# Shaping a minibinder against a phosphoribosyltransferase domain-containing protein

An isoleucine sits in a loop amid an arginine-rich surface of our target, a phosphoribosyltransferase domain-containing protein from Alphaproteobacteria. Facing it is a 94-residue minibinder. All structures and binding effects here are computed by a model, not measured.

Target: MINIRTVGDMAATIARNLHRIDRSAFDVVVGLPRSGMLPASIIATHLQMPLADPAGYAAGIVHGRSGAPVARGDRVLLVDDSCNKGRAFARAVQLLPRGTKVIRLAIFGPYQVDPATVCDIWFEQVGGPRVFAWNWTKHIRLPRWGFDFDGVLCRDNLKVENDDGPRYLDFLANAEPLFLPTRAIGHIVTGRLERYRPQTEAWLRRHGVQYESLTMMPYATKAERMAAGNRGGWKAEQARRLGVEMFIESSAKQGAAIAREAGIPVFCTDTQEAIRCLA

Starting binder: MFSSFSENPEEYRKFMLEYVQELMLQVKEYSKEDDDENELYQQFFKEEAQRLIKKAKKYMKENDDEDAKKFFKKFLKLLEQLKELINEEFAKKL

The predicted pose of the binder on its target:
């Protein structure tokens, strides 16, 4: 089962563990770019401490309130969103000036090694396989997942575009991309009707999306699809058939149905929240 | 690009071959990353090679013509090259 953590989970985990940070023990919060800056900024603002990245800290560029420059000091709380083998911390430490005292904090700690061997503090140990939702579009496991189209790969249509005619055809051809994966994905499962497959495949080619399968709803018309009414249940059935381990969905309602009926985690792009299912 | 394949064996064969070639490029890219998840990348690529042979065997049960036989021979050769590449690239020490 995929262990997913969202930005909301990160914020909550930090809040529950903030007392474990001794603010008298360091002068500056240093986050590991890019994603380690997320928890570093949260912690720095909660504690009213200066913020930097490793290279900036080494160069004396440290940001106080409203970005005002401040003295960097020599005691660093080094923060990353996740840690496993400790390589990111090791690289970051190499960028710091000699004599810098470092406390290494991972929000989501390692699972393959004793955490104490690679970081000093970890707030929550997260087992693999794991997904940190702020980075989902480049995840190595994308080929194993199911994906909605509208509201995920491209923007949702406007109500006026949903005329089952010329405006809808224009939308299918020209919809702006939304979250484009940076590598091949597994299985697109869309409520778009099968008769619109040529336009849908053309859009995917135009935007360089590589995918293993495209499953479209088999109804002849929009009216027949609306009368059938169970789009989330149909997507859950396809997710089970395709054996996907996770689903990326725009609609919280459909996502809840997929999570319940397919027994898999769902990340909902509209809410940026995960729907977890315990098997 | 990868496309729907259930009703078009020629497109399925093309998808399978192109995906293995893409995996070879990714092995080279990801083996160079000094990333906390490096061992997970290697494990993923090993699992993917196993998954692809299973899919090809299923395809051969449904398609036993000359084109299918040629595909399977070429595909197995590419998979052996992929397996060797995974071992070579992730064994390098810098």
């Amino acid at each position: 089962m995929i262990n997913i953590r969202t930005v909301g989970d990160m914020a909550a985990t930090i809040a529950r563990n903030l007392h474990r940070i001794d603010r008298s023990a360091f002068d500056v919060v240093v986050g590991l770019p890019r994603s380690g800056m997320l928890p570093a900024s949260i912690i720095a603002t909660h504690l009213q401490m200066p913020l930097a990245d490793p290279a900036g800290y080494a160069a004396g560029i440290v940001h106080g309130r409203s970005g005002a420059p401040v003295a960097r000091g020599d005691r660093v709380l080094l923060v990353d969103d996740s840690c496993n083998k400790g390589r990111a911390f090791a690289r970051a430490v190499q960028l710091l000036p000699r004599g810098t005292k470092v406390i290494r904090l991972a929000i989501f700690g390692p699972y393959q090694v004793d955490p104490a061997t690679v970081c000093d503090i970890w707030f929550e140990q997260v087992g693999g396989p794991r997904v940190f939702a702020w980075n989902w579009t480049k995840h190595i496991r994308l080929p194993r997942w199911g994906f909605d189209f509208d509201g995920v790969l491209c923007r949702d249509n406007l109500k006026v575009e949903n005329d089952d005619g010329p405006r809808y055809l224009d939308f299918l051809a020209n919809a702006e991309p939304l979250f484009l994966p940076t590598r091949a994905i597994g299985h697109i499962v869309t409520g778009r009707l099968e008769r619109y497959r040529p336009q849908t495949e053309a859009w995917l080619r135009r935007h360089g999306v590589q995918y293993e399968s495209l499953t479209m709803m088999p109804y002849a018309t929009k009216a027949e699809r609306m009368a059938a009414g169970n789009r989330g249940g149909w997507k859950a059935e396809q997710a089970r058939r395709l054996g996907v381990e996770m689903f990326i969905e725009s609609s919280a309602k459909q996502g809840a149905a997929i999570a319940r009926e397919a027994g898999i985690p769902v990340f909902c792009t509209d809410t940026q929240e995960a729907i977890r299912c315990l098997a | 690009m990868f496309s729907s394949f259930s009703e078009n064996p020629e497109e399925y064969r093309k998808f399978m071959l192109e995906y293995v070639q893409e995996l070879m490029l990714q092995v080279k890219e990801y083996s160079k990353e000094d990333d906390d998840e490096n061992e997970l990348y290697q494990q993923f690529f090993k699992e993917e090679a196993q998954r692809l042979i299973k899919k090809a065997k299923k395809y051969m049960k449904e398609n036993d013509d000359e084109d299918a036989k040629k595909f399977f021979k070429k595909f197995l050769k590419l998979l052996e090259q992929l397996k060797e590449l995974i071992n070579e690239e992730f064994a390098k020490k810098l």

That isoleucine, the target's I140, touches binder residues Y30, Y41, F44 and F45, while acidic binder residues pair with nearby arginines. Each step alters the parent, meaning the best design so far.

## E11N

What does E11N do in the binder's first helix? Predicted binding is stronger, and the change is kept. Neither side chain holds a steady contact with the target. Elsewhere, binder Y12 settles against target E212 and binder E39 loses its salt bridge to target R87, which leaves the gain without a clear explanation.

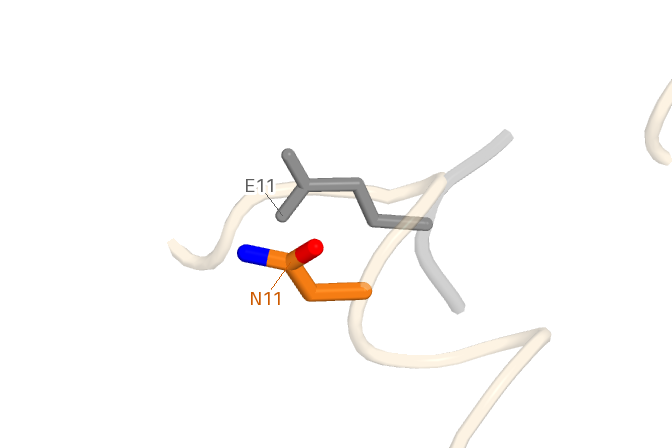
E11N, with the old side chain gray and the new one orange; target residues would be blue, but none is close enough to draw. Only one of the repeated predictions is pictured each time, with dashes for its possible hydrogen bonds; the text follows the consensus of the predictions, so the two can differ.

## S3D, E7M and F15W

How do S3D, E7M and F15W fare together? Predicted affinity is higher, and all three carry forward. In the binder's opening loop, D3 grazes target R241, while M7 gives up a contact with target S213. In the first helix, W15 still rests against target E212 and hydrogen-bonds to the backbone of target Y211, which phenylalanine's ring cannot do. That may help, but no single change can take the credit.

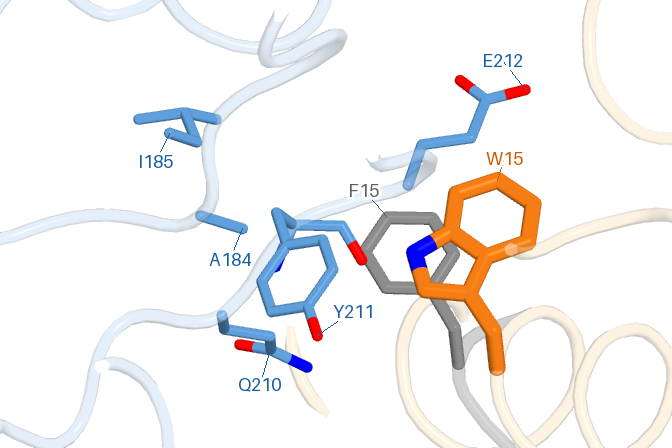
F15W beside target residues Q210, Y211 and E212.

## F5P and Y41S

What follows from F5P with Y41S? The pair is predicted to impair binding and is dropped. Loop position 5 trades target S213 for R241. In the second helix, the small S41 scarcely reaches target I140, where tyrosine lay against it. Lost nonpolar cover is a plausible cause, though salt bridges to target R130 and R144 also disappear.

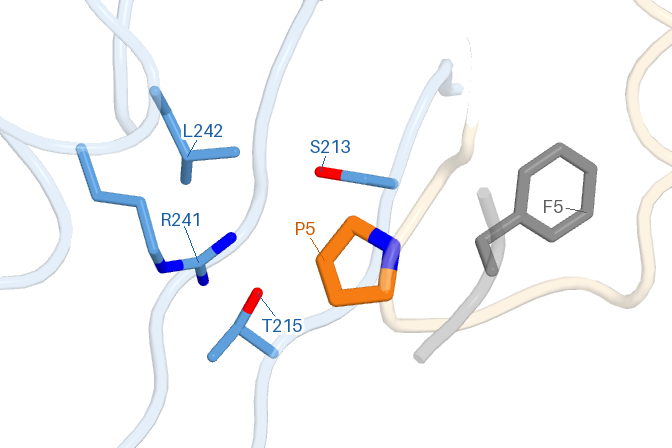
F5P near target S213 and R241, with the old binder laid onto the new pose.

## K14N, W15Y and F44V

Where do K14N, W15Y and F44V take the design? Predicted binding is much weaker, so the parent stays. Position 14 has no lasting contact either way. Y15 lies against target Y211 and E212 but lacks tryptophan's hydrogen bond. In the second helix, F44 spanned target I140, R141, P143 and R144; valine packs against I140 alone, with a backbone hydrogen bond to R144. Either loss could matter.

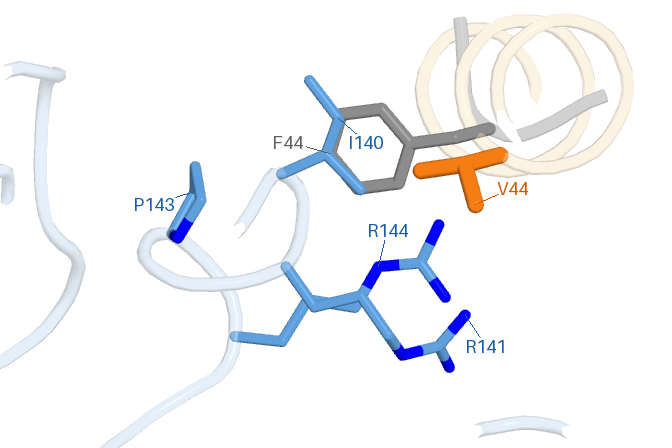
F44V beside target I140, R141, P143 and R144.

## F5M and D34N

Do F5M and D34N make a difference? Predicted affinity is about the same, and neither is kept. M5 lets go of target S213. In the loop between the first two helices, N34 loses the salt bridges to target R87 and R91 but retains a backbone hydrogen bond to R91. A negative charge here seems dispensable.

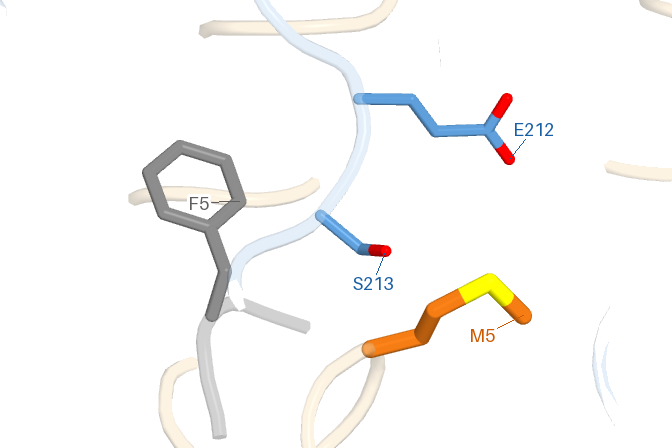
F5M near target E212 and S213, with the old binder laid onto the new pose.

## F5I and F44V

And F5I combined with F44V? This design is far less likely to bind, by the model, and is set aside. I5 loses target S213, V44 again covers only I140 of the ring's former patch, and the binder shifts position. Since losing S213 was tolerated in the previous step, suspicion falls on the valine.

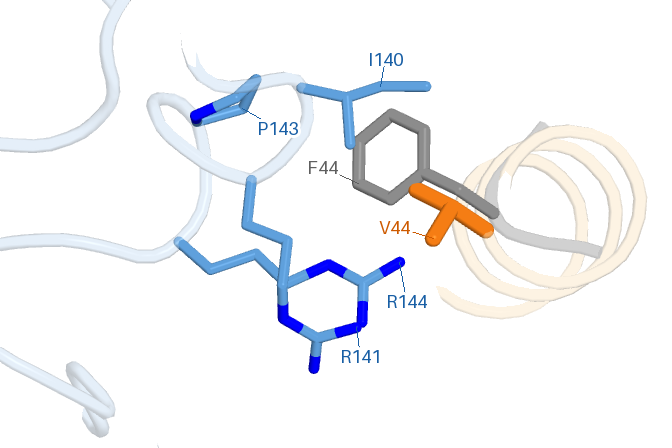
F44V with target I140, R141, P143 and R144.

## E29K

What about reversing a first-helix charge with E29K? It is predicted to be harmless but brings no gain, so the parent stands. The salt bridge to target R183 goes, while binder Q26 picks up a hydrogen bond to that arginine, perhaps compensating.

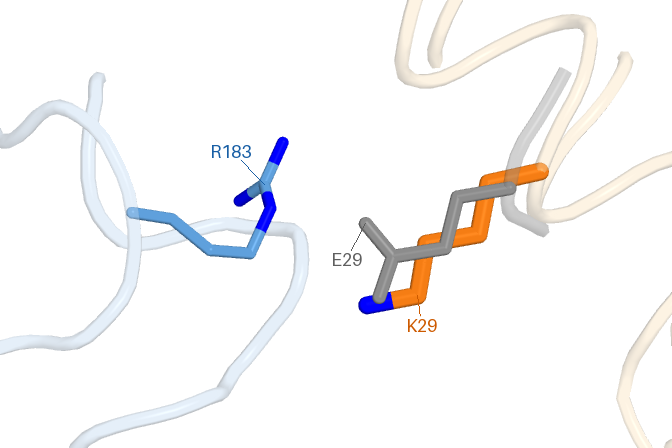
E29K near target R183.

## Y30K

How does the neighboring change, Y30K, turn out? Predicted binding is essentially unchanged, and the parent remains. Tyrosine lay against target I140 and R183 and hydrogen-bonded to the latter; lysine merely puts a positive charge near R183. The contacts do not explain why this costs so little.

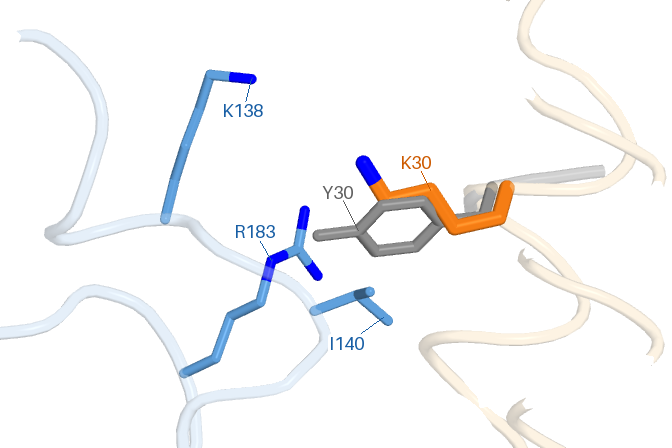
Y30K near target K138, I140 and R183.

## Y30R and R51K

What happens with Y30R plus R51K? Predicted affinity is lower, and both are discarded. R30 gives up the tyrosine's contacts and sits near target R183, while second-helix position 51 stays positive beside target R144. Lysine was tolerated at 30, so charge alone is an unconvincing explanation. Binder D34 also loses its salt bridge and packing with target R91, but the cause remains open.

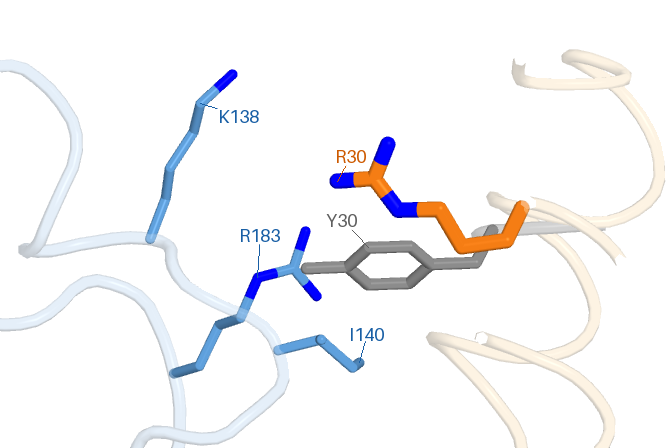
Y30R near target K138, I140 and R183.

## D3L, D34E and E48Q

How does the binder take D3L, D34E and E48Q? Predicted binding is far weaker, and the parent is retained. The model cannot place this variant reliably, so its contacts are unknown. In the parent, D3 brushes target R241, D34 pairs with target R87 and R91, and second-helix E48 pairs with target R144. Removing two acids facing a basic surface may hurt, but the changes cannot be separated.

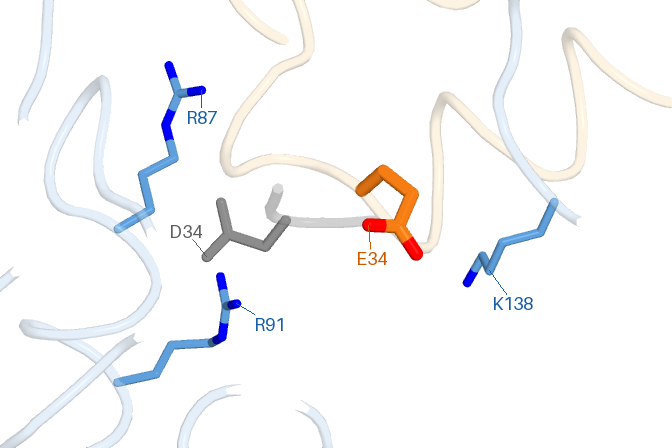
D34E near target R87, R91 and K138, with the variant laid onto the parent's pose.

## W15H and K55R

What comes of W15H with K55R? They are predicted to impair binding severely and are not kept. R55, in the second helix, preserves the salt bridge to target E212. The smaller, more polar H15 holds neither target Y211 nor E212, and the binder shifts, with its Y19 leaving target P143 and A184. Position 15 looks the likelier cause.

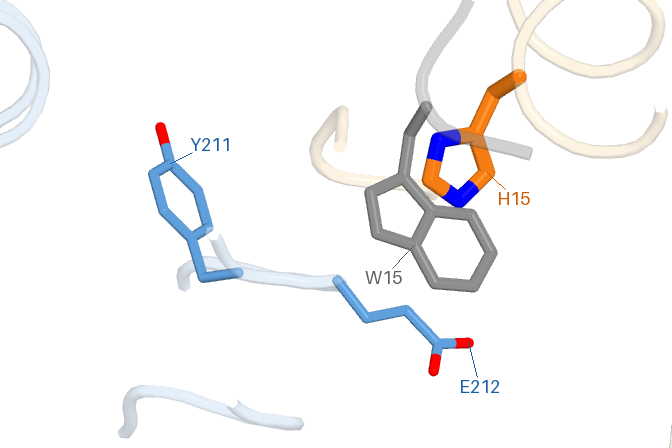
W15H beside target Y211 and E212.

## F44V

What does F44V do alone? Predicted affinity is much lower, so F44 stays. Valine touches target I140 but loses R141, P143 and R144. A broad ring can lie across proline and the nonpolar stretches of arginine side chains, which a short, branched residue apparently cannot reach. This change could by itself account for both earlier setbacks that included it.

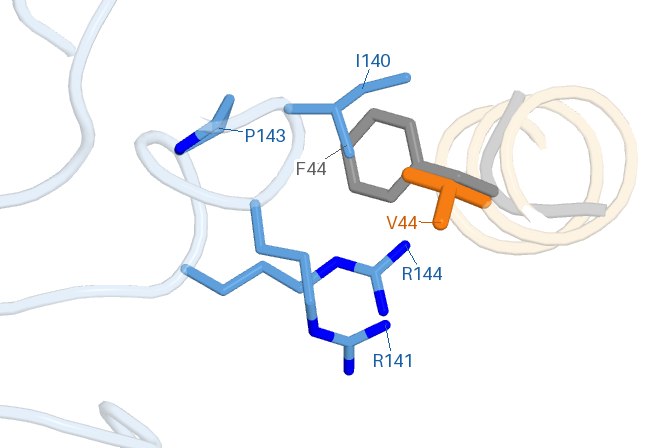
F44V facing target I140, R141, P143 and R144.

## E29Y and F45I

What is the effect of E29Y with F45I? The pair is predicted to be helpful and gives a new parent. Y29 gives up the salt bridge to target R183, while second-helix I45 rests on target I140 as phenylalanine did. Binder N11 now packs against target Y211 and hydrogen-bonds to its backbone, a bond W15 loses, and binder Y12 regains target E212. The benefit may come from this reseating of the first helix.

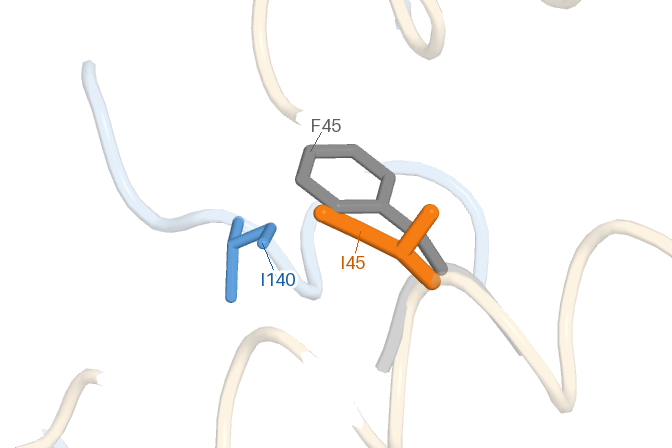
F45I against target I140.

## W15F and D34M

How do W15F and D34M play out? The design is more likely to bind, by the model, and both are kept. F15 still covers target Y211 and E212, though it loses the hydrogen bond W15 had shifted to the backbone of target I185. M34 keeps the backbone bond to target R91 and also lies against that residue, as suits a flexible nonpolar chain. Binder E18 and Q26 gain hydrogen bonds to target Q210 and R183, respectively. Neither change is isolated.

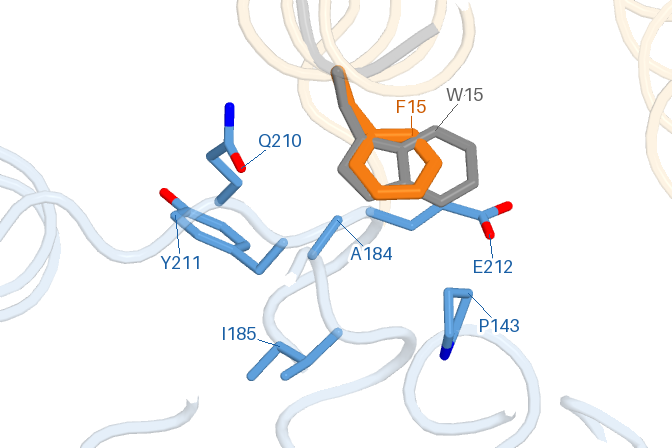
W15F beside target I185, Q210, Y211 and E212.

## What this target wants

The best design carries S3D, E7M, E11N, E29Y, D34M and F45I, with position 15 back to phenylalanine. Its predicted binding is far stronger than at the start, and its interface is modelled with confidence.

Final binder: MFDSFSMNPENYRKFMLEYVQELMLQVKYYSKEMDDENELYQQFIKEEAQRLIKKAKKYMKENDDEDAKKFFKKFLKLLEQLKELINEEFAKKL

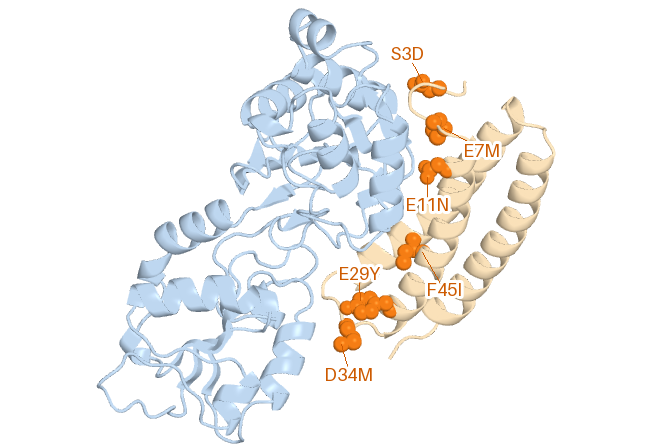
The final complex, with the target pale blue, the binder pale orange and side chains that differ from the start as orange spheres.

The predictions most clearly favor a broad ring at binder position 44, across target I140, R141 and R144. Around it, Y41 and a hydrophobic residue at 45 cover I140. A second patch, at target Y211 and E212, suits phenylalanine or tryptophan at binder position 15, supported by N11 and Y12.

Charged and polar contacts complete the modelled interface. Binder D36 hydrogen-bonds to the backbone of the target's loop around K85, while binder E37, E39, E48 and K55 pair with target R130, K85 and R87, R144, and E212, respectively. None of these was changed alone, so their importance is inferred. Binder positions 29 and 34 need no acid, and 30 tolerates lysine.

Above all, the predictions argue against valine at 44. Histidine at 15, serine at 41 and loss of the acid at 48 also warrant caution, though each appeared only alongside other changes.